An isoleucine on a helix of the target, a tetratricopeptide repeat protein from Nitrospirota, sits cupped by the loops and framework of a 121-residue nanobody. Every structure and binding effect described here is computed, and none is measured.

Target: MPNPRIEPLKKVLAIDPNDDVAWFGLGKAYMDDGNFEEAAKSLRQCVTVKPTYSAAYFALAQSLQKLNRLDECRTVCATGIDVSTKNGDAMVTKNLETLKLALGS

Starting nanobody: EVQLVESGGGLVQAGGFLRLSCELRGSISDNAIVAWFRQAPGKEREFVAGMARSIHYAEFVKGRFTISRDNAKSTVYLQMSSLKPEDTAIYFCARVDKTGGGYGLYVYFYWGRGTQVTVSS

Numbering runs sequentially along each chain, without an antibody scheme. The isoleucine is the target's I15, and the binder's I33, A35, F37, F47, H56 and F109 surround it. Nearby, the target offers nonpolar side chains at P8, L9, V12, V21 and A22, a positive charge at R5, and an acidic loop running from D16 to D19. Each mutant is made from, and compared with, the best design so far, called the working design.

The first mutant swaps G to N at position 102 in CDR3, where the glycine only grazes the target's V21, F24, G25 and Y53. Predicted affinity is essentially unchanged, and the glycine stays. N102 finds no lasting partner, which suggests its amide has little to add here.

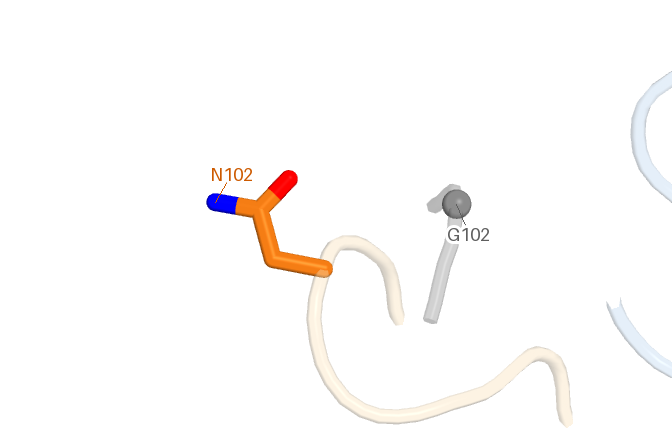
G to N at position 102, with the old binder (side chain gray) overlaid on the new pose (side chain orange) and no target residue, otherwise blue, near enough to draw. Throughout, dashed lines are the polar contacts of just the one model drawn; the description keeps to bonds found in a majority of the models.

Next come K to V at position 98 and F to D at position 109, both in CDR3. K98 forms a salt bridge with the target's D19, while F109 lies against its P8, K11 and I15. The mutant ranks far lower and is dropped. It has no reliable modelled placement, so new contacts cannot be read. Losing the bridge or putting a charge on a nonpolar surface could each be responsible.

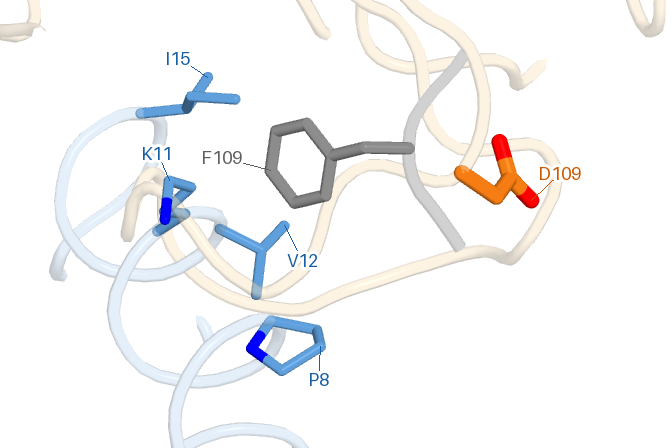
F to D at position 109, overlaid on the earlier pose, with target P8, K11, V12 and I15.

The swap of G to D at position 50 alters a CDR2 residue that just brushes the target's I15. Computed binding goes down sharply, so the glycine remains. No dependable bound arrangement emerges. There is probably little room beside the isoleucine, and little water to solvate a carboxylate.

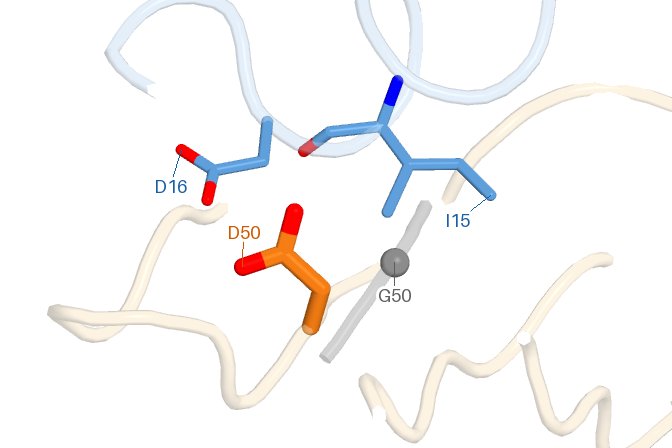
G to D at position 50, with target I15 and D16.

Also in CDR2, H to N at position 56 replaces a ring resting on the target's I15 and P17. Predicted affinity rises, and N56 enters the working design. The asparagine hydrogen-bonds to the backbone of I15, and this directed polar contact appears to be worth more than the ring's packing.

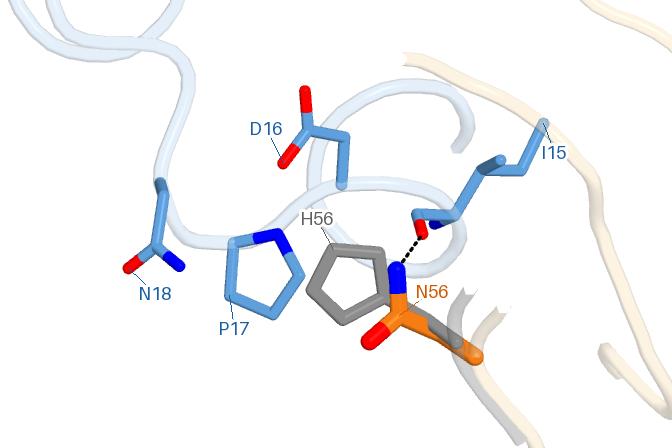
H to N at position 56, with target I15, D16, P17 and N18.

The following mutant pairs I to L at position 33 in CDR1 with L to S at position 105 in CDR3. I33 touches the target's I15, while L105 nestles against its L9, V21 and A22 and makes a backbone hydrogen bond to its R5. The pair is computed to be strongly unfavorable and is discarded. L33 still meets I15, but S105 merely skims R5, and the binder's Y106 loses its contact with that arginine. Uncovering the nonpolar patch is the likelier cause, though neither swap is tested alone.

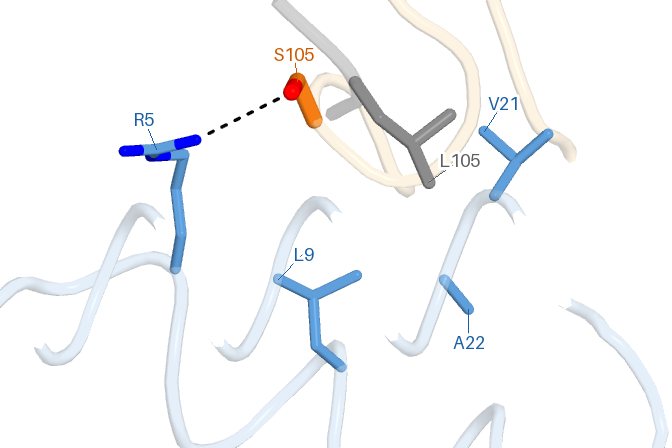
L to S at position 105, with target R5, L9, V21 and A22.

I to V at position 33 then comes with F to Q at position 109. Both original residues touch the target's I15, and F109 also covers its P8 and K11. Predicted affinity falls steeply, and neither swap is kept. The mutant cannot be placed with confidence. A shorter side chain and a more polar one may together leave too little nonpolar surface around I15.

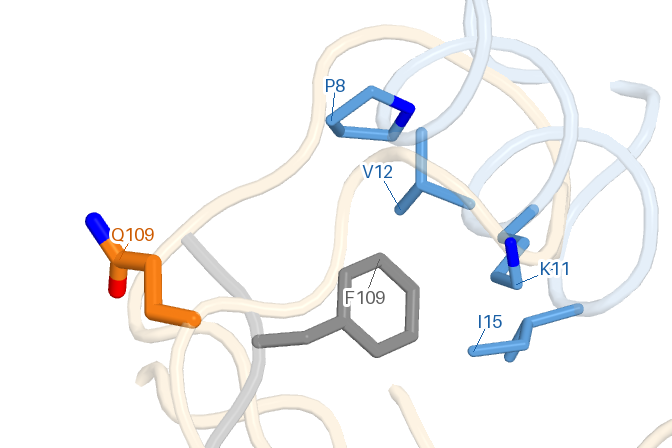
F to Q at position 109, overlaid on the earlier pose, with target P8, K11, V12 and I15.

Another mutant combines K to M at position 98 with Y to G at position 103 in CDR3. K98 pairs with the target's D19, while Y103 leans on its K28 and hydrogen-bonds through the backbone to its R5. The mutant ranks about level, leaving the working design as it is. M98 only grazes the target's V12, D19 and A22, G103 keeps the backbone bond, and the binder's R53 gains a salt bridge to the target's D20. The swaps could both be neutral, or they could cancel.

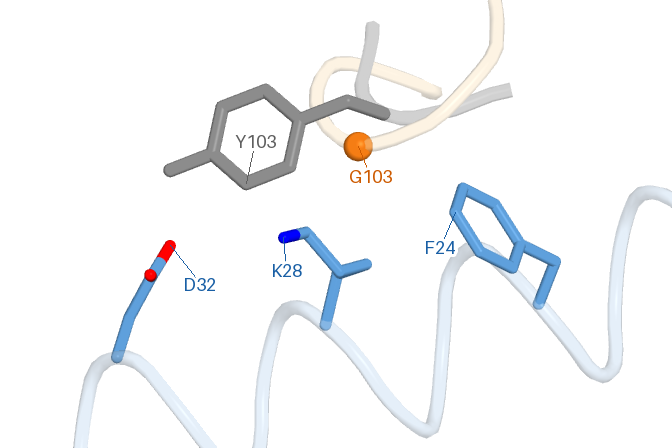
Y to G at position 103, with target F24, K28 and D32.

A to Y at position 52 in CDR2 is tried with V to W at position 107 in CDR3. A52 contacts the target's D16, and V107 its P8, L9 and V12. Computed binding goes down, and both swaps are set aside. Y52 still touches D16. W107 leaves P8 and reaches the target's V21 and A22, while the binder's L105 loses its hold on R5, L9 and A22. The tryptophan seems to crowd its neighbor, although the tyrosine may share the blame.

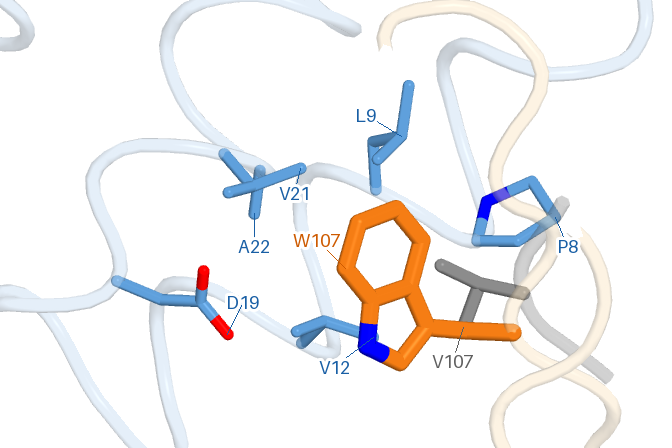
V to W at position 107, with target P8, L9, V12, D19, V21 and A22.

Y to G at position 103 now appears alone, removing the ring that lies on the target's K28. This is computed to be favorable, and G103 joins the working design. The backbone hydrogen bond to the target's R5 survives, but no new contact explains the gain. Glycine may let the loop settle more easily. The result also suggests that M98 offset this benefit earlier.

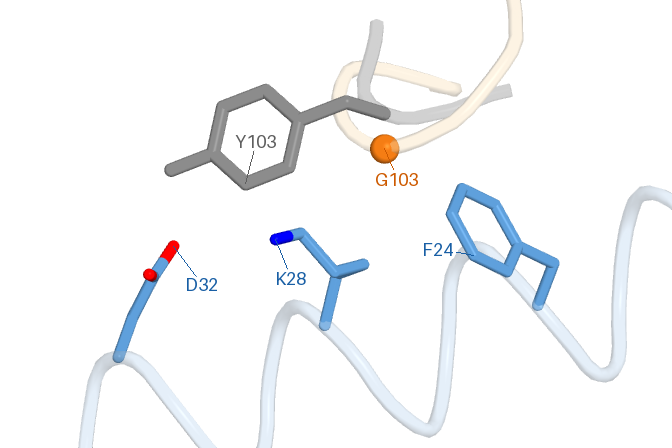
Y to G at position 103, beside target F24, K28 and D32.

Two CDR3 swaps follow, G to F at position 100 and G to E at position 104. G100 has no stable contact, and G104 only brushes the target's R5. Computed binding goes up, and both are carried forward. F100 rests on the target's V21, and E104 lies along R5 and forms a salt bridge with it, despite the like charge of the target's D32 nearby. The binder's F109 gains contact with the target's V12, while G103 loses its bond to R5. The added packing and the charge pair plausibly both help, but their shares cannot be separated.

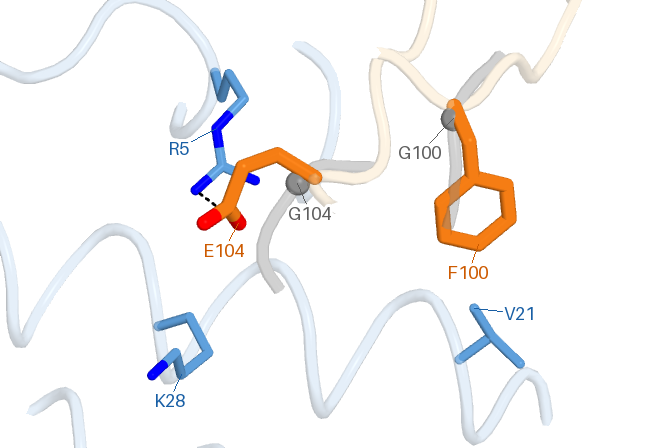
G to F at position 100 and G to E at position 104, with target R5, V21 and K28.

S to P at position 29 in CDR1 is combined with K to M at position 98. S29 has no regular partner, whereas K98 bridges to the target's D19. The mutant ranks lower and is not kept. P29 stays out of contact, and M98 just skims the target's V12 and D19. The binder's F109 slips off V12, and its R53 picks up the target's D20. The missing lysine bridge is the likely cost.

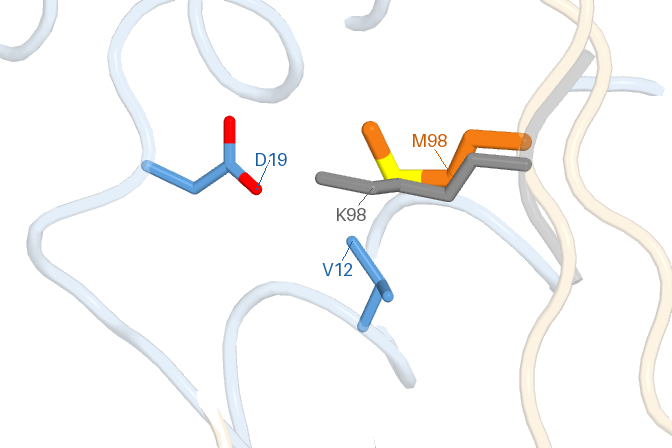
K to M at position 98, with target V12 and D19.

On its own, K to M at position 98 replaces the charge facing the target's D19 with a neutral chain of similar length. Predicted affinity falls, so the lysine stays. M98 makes only glancing contact with the target's V12, D19 and A22, and the binder's F109 again loses V12. With the swap isolated, the charge looks like the useful part of K98.

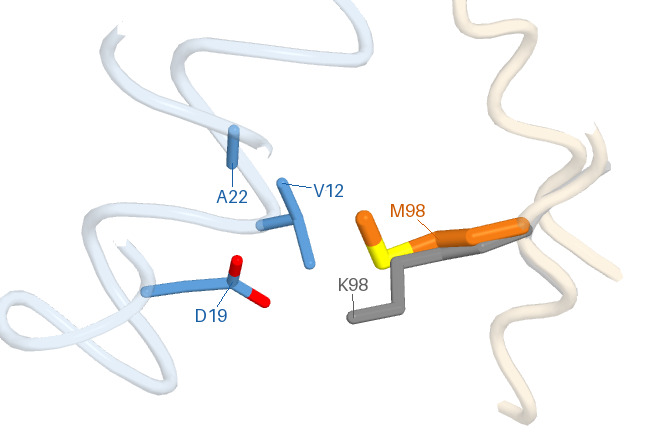
K to M at position 98, with target V12, D19 and A22.

F to M at position 109 exchanges the ring that now spans the target's P8, K11, V12 and I15 for a flexible chain. The swap is computed to be unfavorable and is left behind. M109 retains only K11, suggesting that this surface calls for a ring's breadth as well as nonpolar character.

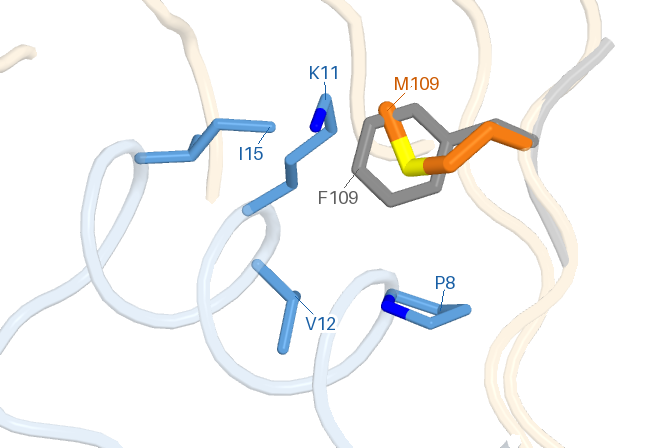
F to M at position 109, with target P8, K11, V12 and I15.

F to K at position 109 replaces the same ring on the target's P8, K11, V12 and I15. Computed binding goes far down, and F109 is retained. The prediction gives no trustworthy complex. As with aspartate and glutamine, a polar tip probably suits this patch poorly, and K11 may also repel the lysine.

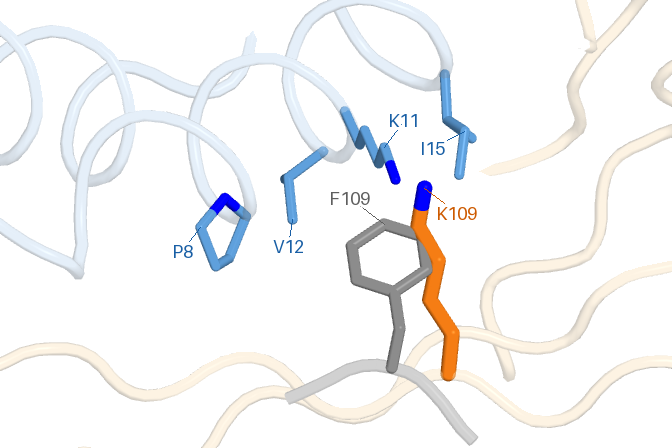
F to K at position 109, with target P8, K11, V12 and I15.

S to G at position 54 in CDR2 accompanies K to M at position 98. The serine makes no persistent contact, and the lysine pairs with the target's D19. Predicted affinity falls, and the working design stands. G54 finds no partner, and M98 hardly reaches the target's V12 and D19. The binder's F109 loses V12 as its R53 gains the target's D20, a bridge that apparently cannot stand in for the lysine's.

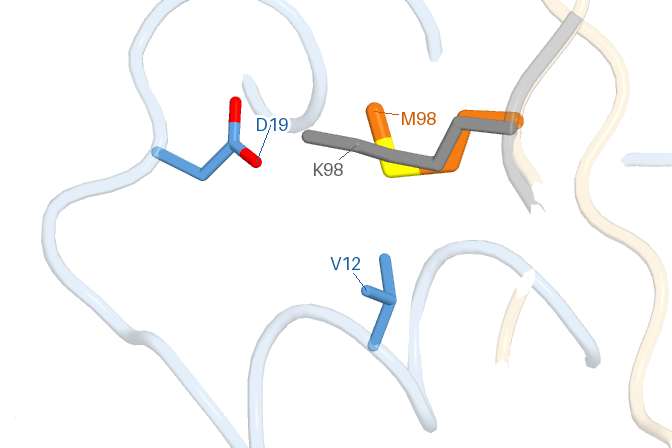
K to M at position 98, beside target V12 and D19.

V to A at position 107 trims a side chain touching the target's P8, L9 and V12. Computed binding holds about steady, and the valine stays. A107 keeps only P8, and the binder's V96 loses the target's V12. The contacts do not explain why these losses cost so little.

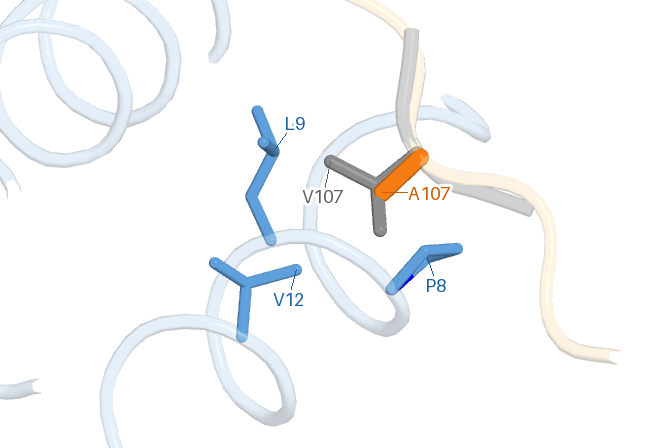
V to A at position 107, with target P8, L9 and V12.

The best design overall carries H to N at position 56, G to F at position 100, Y to G at position 103 and G to E at position 104. It ranks far higher than the start, and its interface is predicted with confidence.

Final nanobody: EVQLVESGGGLVQAGGFLRLSCELRGSISDNAIVAWFRQAPGKEREFVAGMARSINYAEFVKGRFTISRDNAKSTVYLQMSSLKPEDTAIYFCARVDKTFGGGELYVYFYWGRGTQVTVSS

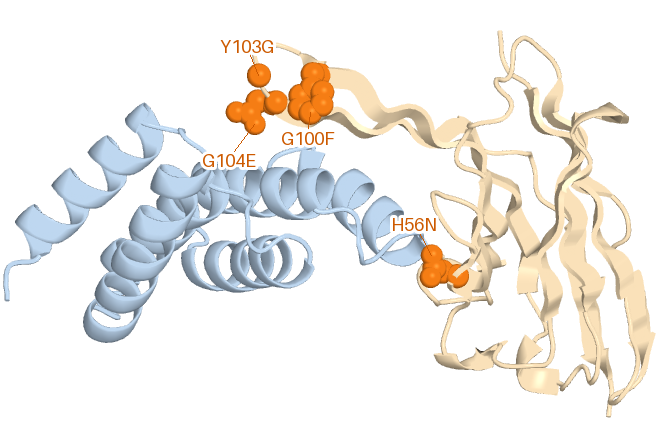
The whole final complex, with the target pale blue, the binder pale orange and the side chains that differ from the start as orange spheres.

For this target, the predictions favor a nonpolar center edged with matched polar groups. The binder's I33, A35, F37 and F47 enclose the target's I15, and an aromatic ring at position 109 extends that cover over P8, K11 and V12. Leucine at position 105 appears to suit the target's L9, V21 and A22. Along the target's acidic loop, the favored binder has a positive charge at position 98 facing D19 and an asparagine at position 56 bonding to the I15 backbone, alongside the untested R53, which bridges to D16 and D19. Glycine is preferred to tyrosine at position 103, and F100 and E104 are favored as a pair, meeting the target's V21 and R5.

The predictions argue against an acid at position 50, a neutral residue at position 98, and polar or flexible replacements at position 109. Less certainly, since the evidence comes from paired swaps, they also discourage a small polar residue at position 105 and a bulky one at position 107, where valine or alanine suffices.